User: The target is the cell wall hydrolase SleB from Thermoanaerobacterium.

Target sequence: MKKKLIDIKKHSFIIKADYDDVLLLAKLIQAEGEGEPMIGKVAVGAVVVNRVQNPNFPNTISEVIFEPGQFESVTNNRIFNIENIDEECMISALKALEGEDPTDGSLYFYNRHTATNDWIKSKKVNATIGKHNFIA

Starting minibinder: DEEERMVEEILRIAREYKRRNRAPDITNAELYLLLRRILGRDQMHLVIRNPRLFRELAKIMRSR

Predicted starting complex, target first:
Amino acid sequence: MKKKLIDIKKHSFIIKADYDDVLLLAKLIQAEGEGEPMIGKVAVGAVVVNRVQNPNFPNTISEVIFEPGQFESVTNNRIFNIENIDEECMISALKALEGEDPTDGSLYFYNRHTATNDWIKSKKVNATIGKHNFIA
Amino acid sequence: DEEERMVEEILRIAREYKRRNRAPDITNAELYLLLRRILGRDQMHLVIRNPRLFRELAKIMRSR
Repeated sequence: MKKKLIDIKKHSFIIKADYDDVLLLAKLIQAEGEGEPMIGKVAVGAVVVNRVQNPNFPNTISEVIFEPGQFESVTNNRIFNIENIDEECMISALKALEGEDPTDGSLYFYNRHTATNDWIKSKKVNATIGKHNFIA
Repeated sequence: DEEERMVEEILRIAREYKRRNRAPDITNAELYLLLRRILGRDQMHLVIRNPRLFRELAKIMRSR
């Protein structure tokens, strides 16, 4: 009898990620995507996954997330203060790791209501989801 | 209990590391990556879910 989809799903991530990586990605999604719909949470996760797959970025989740200056929630320590990871953020992390990407391969995002960086705001937007603009 | 014992062991590991490796300016990002290297998997899972423990570990690493 062939192994069931559950075993295959455990091996269906499109990048290498252990359980600690899933927890960390979920924390980032929660910190960056608070109040966002599921698709917007998946989008935040997809940016991290896209970076891991891109040779111009670090090739592990933790190195991408902790690269200096890349995520506001790392810089302001919000990610480190999350006590309870929302189930929706865990699900979103898993969906992103499995290859779901509503951002069309985006490598950056910014909050379109609070961002002040003129360079990033001048870039062509691949997708707008909730508060975030996603760019290449 | 078992969680309390694991917390005490995590703290012991951090104090021993700090004794040998002074890093008073360590950032939270650097500390996270460090802990991932020196702790066991179950220990790291507990740290990830427990911000108070993470902050205590930060105090240990940053102390004189």

Advisor: Every structure and binding outcome here is predicted, not measured.

User: What does the binder mutation L33->M do?

Advisor: It is predicted to leave binding about the same. From helix 2, methionine rests against the target's S62 and F66 just as leucine does, so it seems an adequate hydrophobic substitute. The starting design remains the running best.

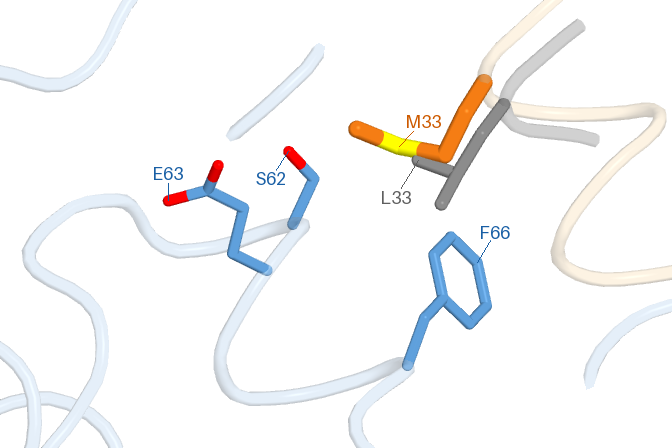
L33->M beside target S62, E63 and F66, with the old side chain gray, the new one orange and target residues blue. Dashes in these pictures mark polar contacts in a single prediction; only those that persist from model to model count as bonds in the text.

User: What about A29->V + I48->Y?

Advisor: The pair is expected to hurt badly. In the running best, binder A29 touches target F66, and binder I48 lies against target D20 and L23. The variant has no reliable docked position. Both side chains grow, so crowding is plausible, but neither mutation can be singled out.

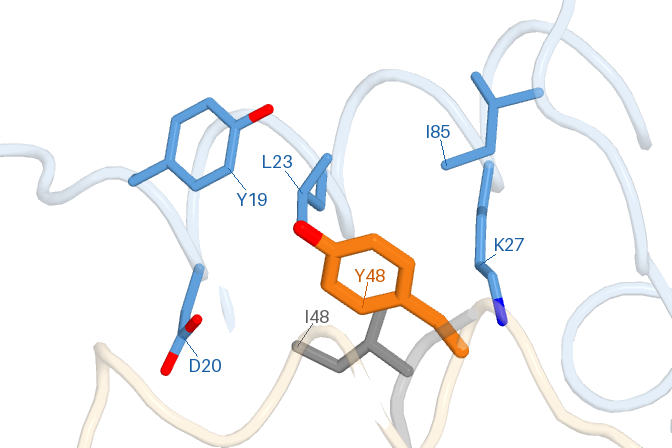
I48->Y, overlaid on the earlier design's pose, near target Y19, D20, L23, K27 and I85.

User: And N28->Y?

Advisor: This is predicted to weaken binding. The asparagine, on helix 2, hydrogen-bonds to target N77 and touches F80. Tyrosine meets both residues but loses the hydrogen bond, which the larger ring apparently cannot make up for.

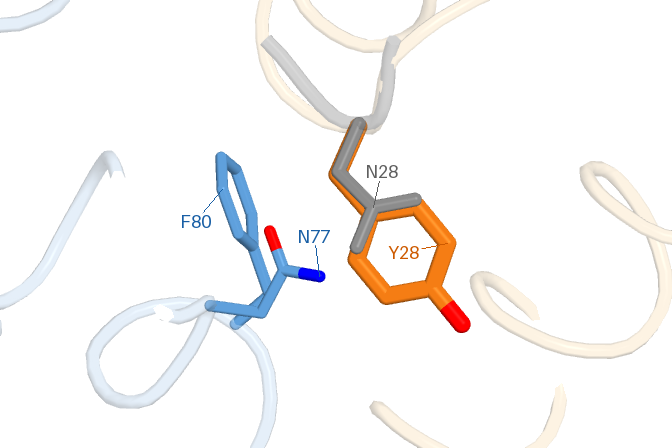
N28->Y with target N77 and F80.

User: How does A29->Q fare?

Advisor: The variant is predicted to bind much more weakly. Alanine touches only target F66, whereas glutamine also reaches V74 and F80 and hydrogen-bonds to the V74 backbone. These added contacts don't explain the loss, though fitting a long polar side chain among hydrophobic ones may be costly.

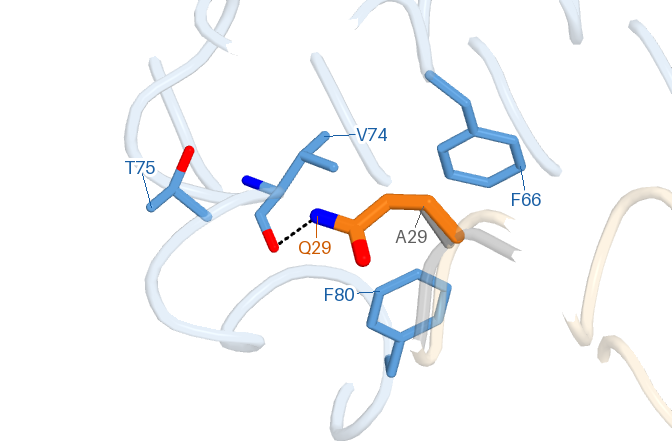
A29->Q among target F66, V74, T75 and F80.

User: What happens with I48->V?

Advisor: It is predicted to strengthen binding greatly, and this variant becomes the running best. The shorter helix 3 side chain gives up target D20 but keeps its contact with L23 and its backbone hydrogen bond to K27. Binder R36 gains a salt bridge to target D20, binder M44 also reaches that aspartate, and binder L33 meets target E63, while binder P51 and R55 lose target N81. Trimming one carbon may let the helices settle closer to these acidic residues.

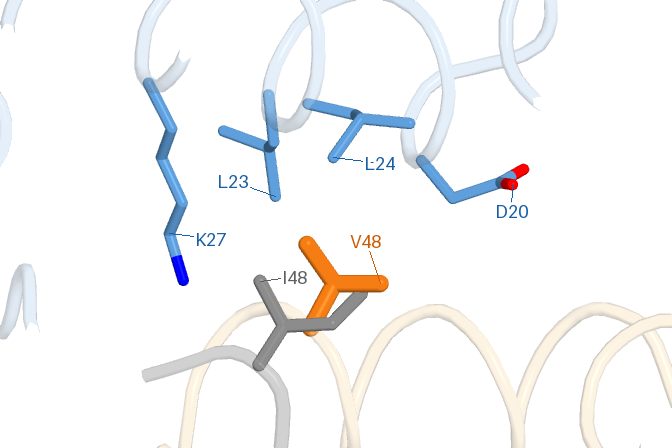
I48->V with target D20, L23, L24 and K27.

User: What does R22->P + R36->K do on top of that?

Advisor: Together they are expected to help, and both join V48 in the running best. Binder position 22 lies in a loop, with no lasting target contact before or after. On helix 2, lysine keeps arginine's salt bridges to target D20 and D21 and adds contact with S62. Binder Y32 loses target F80, and binder H45 loses target D20. Proline might stiffen the loop, but this variant cannot separate the two effects.

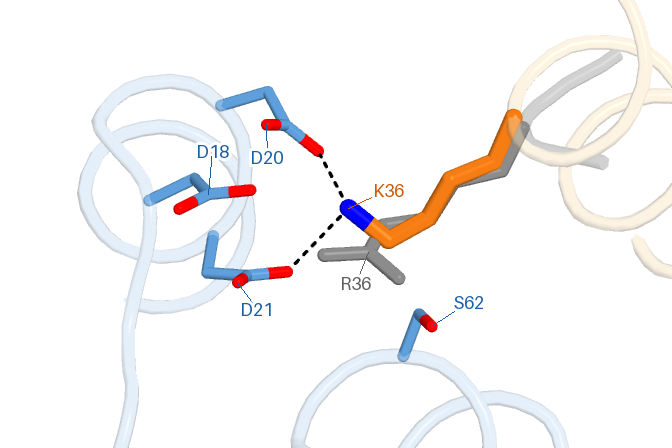
R36->K with target D18, D20, D21 and S62.

User: How about L33->F?

Advisor: Weaker binding is predicted. Phenylalanine touches target S62, E63 and F66, as leucine does. Binder K36 trades its contact with target S62 for a salt bridge to D18, and binder R55 regains a hydrogen bond to target N81. The ring may nudge helix 2 out of place, though the contacts give no clear cause.

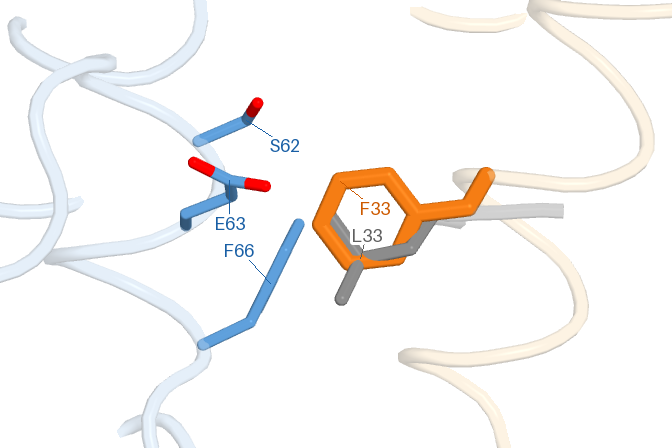
L33->F beside target S62, E63 and F66.

User: And K36->H?

Advisor: That is predicted to weaken binding sharply. Lysine pairs with target D20 and D21 and touches S62, while histidine holds no consistent contact. Being shorter and mostly uncharged, it probably cannot engage the aspartates. Binder H45 picks up a hydrogen bond to target D20, apparently too little to compensate.

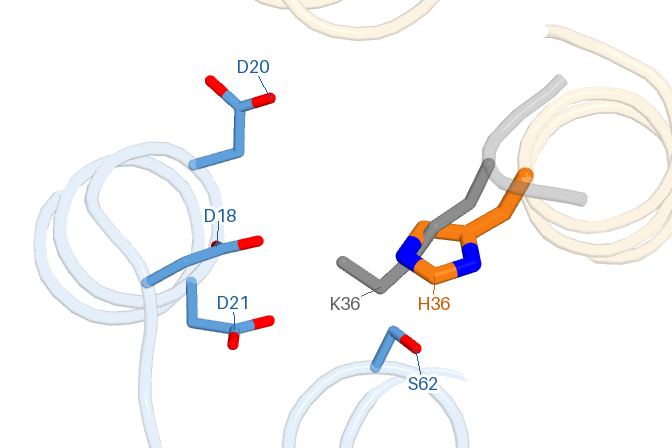
K36->H with target D18, D20, D21 and S62.

User: What comes of L33->A?

Advisor: It is expected to hurt a great deal. Alanine no longer reaches target S62, E63 or F66, and binder K36 also slips off target S62. Leucine's bulk seems necessary to fill the space between helix 2 and the target.

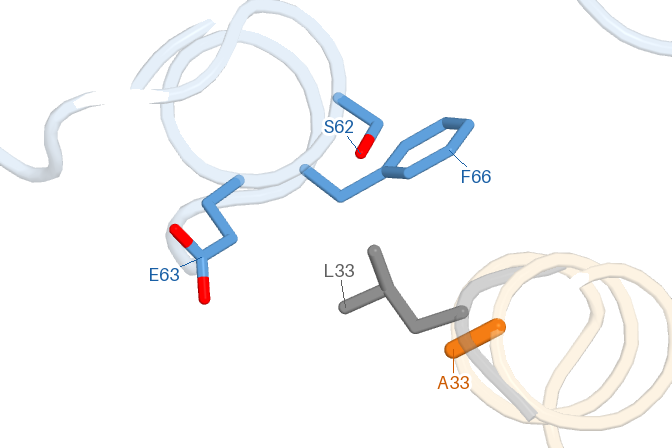
L33->A near target S62, E63 and F66.

User: What about K36->I + R41->L?

Advisor: This variant is predicted to bind far more weakly, and it cannot be placed on the target with confidence. In the running best, binder K36 pairs with target D20 and D21, and binder R41, on helix 3, with target D18. Hydrophobic replacements cannot form those salt bridges, a likely cause, although each mutation's share is unknown.

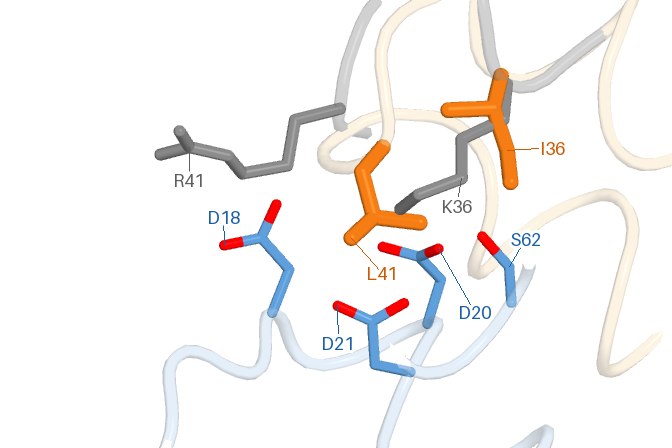
K36->I + R41->L, overlaid on the earlier design's pose, with target D18, D20, D21 and S62.

User: How does R49->I fare?

Advisor: The variant is predicted to bind more tightly, so I49 joins P22, K36 and V48 in the running best. Both side chains lean from helix 3 onto target L23, and binder H45 now regains contact with target D20. A branched hydrocarbon probably suits that leucine better than a flexible, charged arginine does.

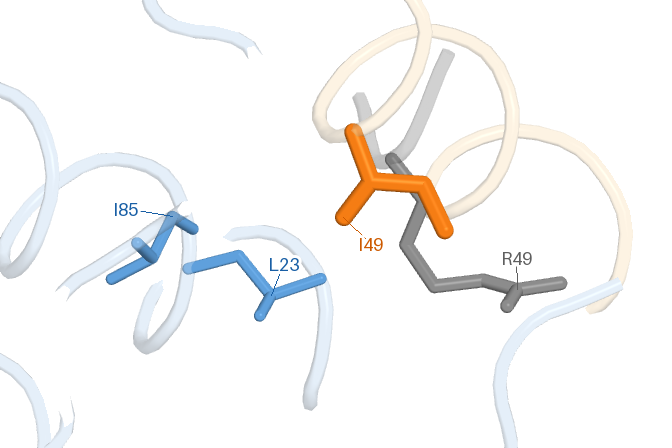
R49->I with target L23 and I85.

User: And Y32->N + L33->T?

Advisor: A large loss of binding is predicted, with no dependable model of the complex. Binder Y32 normally covers target L24, S62 and F66, while binder L33 covers target S62, E63 and F66. Two small polar residues probably strip helix 2 of much of its hydrophobic face, but the tyrosine's own contribution is not isolated.

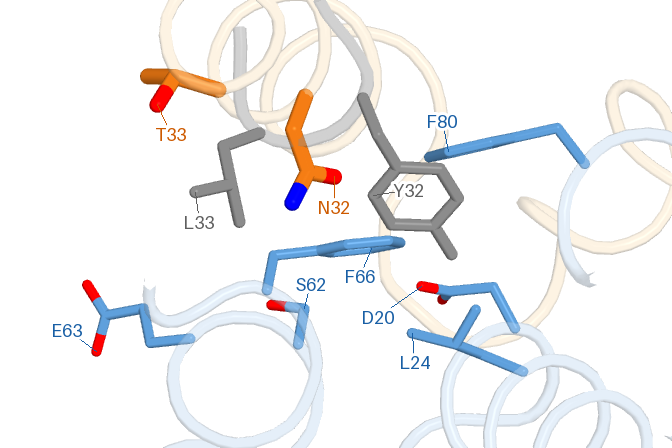
Y32->N + L33->T, overlaid on the earlier design's pose, with target D20, L24, S62, E63, F66 and F80.

User: What does L33->R do?

Advisor: It is expected to hurt. Where leucine sits against target S62, E63 and F66, arginine only grazes the last two and forms no salt bridge with the glutamate. Binder K36 also loses target S62, and binder H45 loses target D20. This spot appears to value hydrophobic fit over a complementary charge.

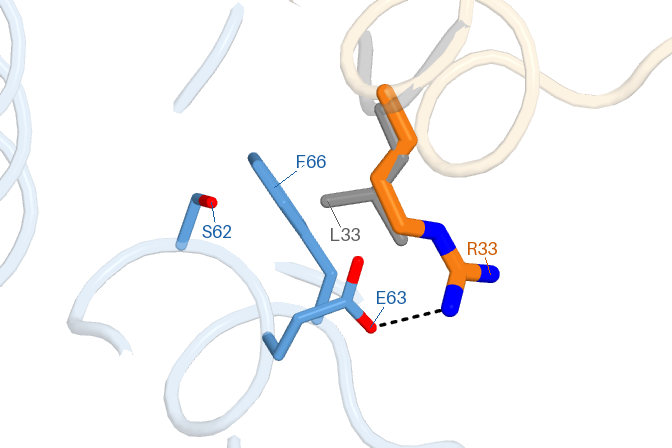
L33->R beside target S62, E63 and F66.

User: How about V48->K + P51->Q?

Advisor: The pair is predicted to weaken binding severely, leaving the binder's placement uncertain. In the running best, binder V48 meets target L23, and binder P51, on helix 4, nestles against target N81, I82 and E83. Long polar side chains may fit poorly where compact ones sat, and either mutation or both could be responsible.

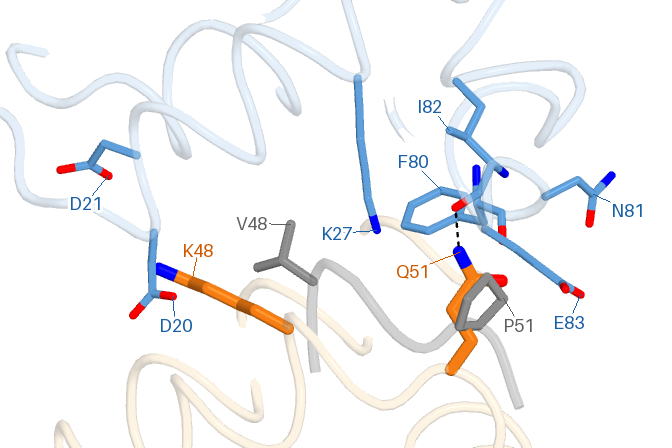
V48->K + P51->Q with target D20, D21, K27, F80, N81, I82 and E83.

User: What happens with K36->R?

Advisor: Predicted binding is essentially unchanged, and the running best keeps lysine. Arginine retains the salt bridges to target D20 and D21 and adds D18, but lacks the S62 contact, while binder R41 stops resting against target D18. Either long cation seems to serve. That hints that R22->P mattered in the earlier pair, though it is not tested alone.

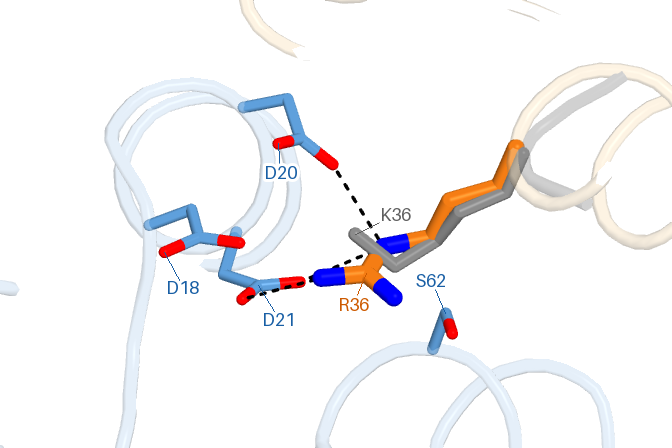
K36->R with target D18, D20, D21 and S62.

User: And L33->E?

Advisor: Much weaker binding is expected. No trustworthy arrangement emerges to compare with leucine's contacts at target S62, E63 and F66. Glutamate would put a negative charge beside E63 and offer F66 less hydrophobic surface, which may explain the loss.

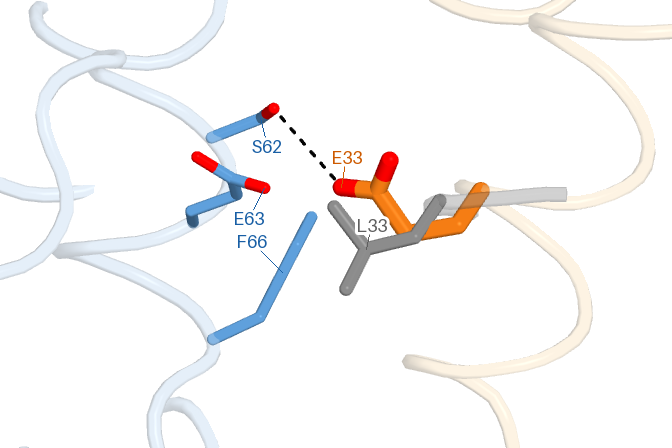
L33->E near target S62, E63 and F66.

User: What about R41->K + M44->L?

Advisor: This variant is predicted to bind more weakly. On helix 3, binder R41 forms a salt bridge with target D18, and binder M44 lies against target D20. Their replacements merely brush D20. Binder K36 also loses its salt bridges to target D20 and D21, despite a new hydrogen bond to S62. Even these conservative swaps seem, together, to unsettle the charge network.

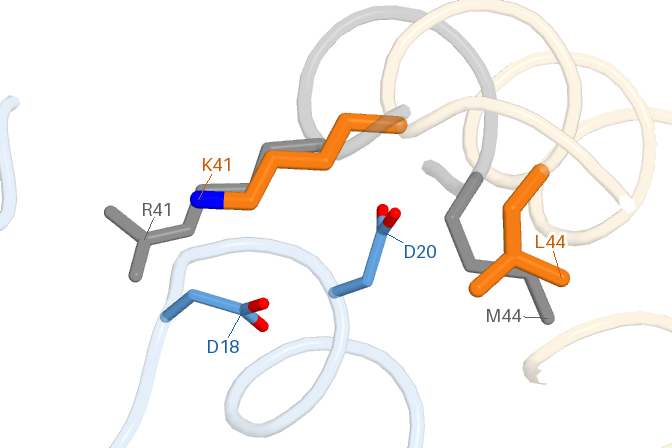
R41->K + M44->L with target D18 and D20.

User: Which design is best overall?

Advisor: The one carrying R22->P + R36->K + I48->V + R49->I, which is predicted to bind much more tightly than the start and has a confidently modelled interface.

Final sequence: DEEERMVEEILRIAREYKRRNPAPDITNAELYLLLKRILGRDQMHLVVINPRLFRELAKIMRSR

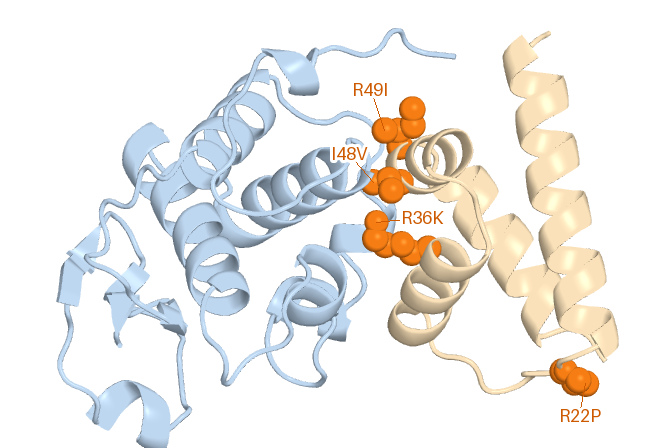
The final complex, with the target pale blue, the binder pale orange and side chains that differ from the start as orange spheres.

User: What does this target want from a binder?

Advisor: The predictions favor long, positive side chains facing target D18, D20 and D21: lysine or arginine at binder position 36, with R41 and M44 alongside. Around target F66, they favor a small residue at binder position 29, a medium hydrophobic one such as leucine or methionine at 33, and probably the ring of Y32. Against target L23, compact hydrophobic residues do best, namely binder V48 and I49. Binder N28 supplies a hydrogen bond to target N77, while binder P51 and F54 cover the target from F80 to E83, though neither of those two is tested alone.

The predictions argue against removing the charge at binder position 36, placing tyrosine at 28 or glutamine at 29, or making 33 tiny, aromatic or charged. Enlarging 48 also looks risky, although tyrosine and lysine appear there only in paired mutations.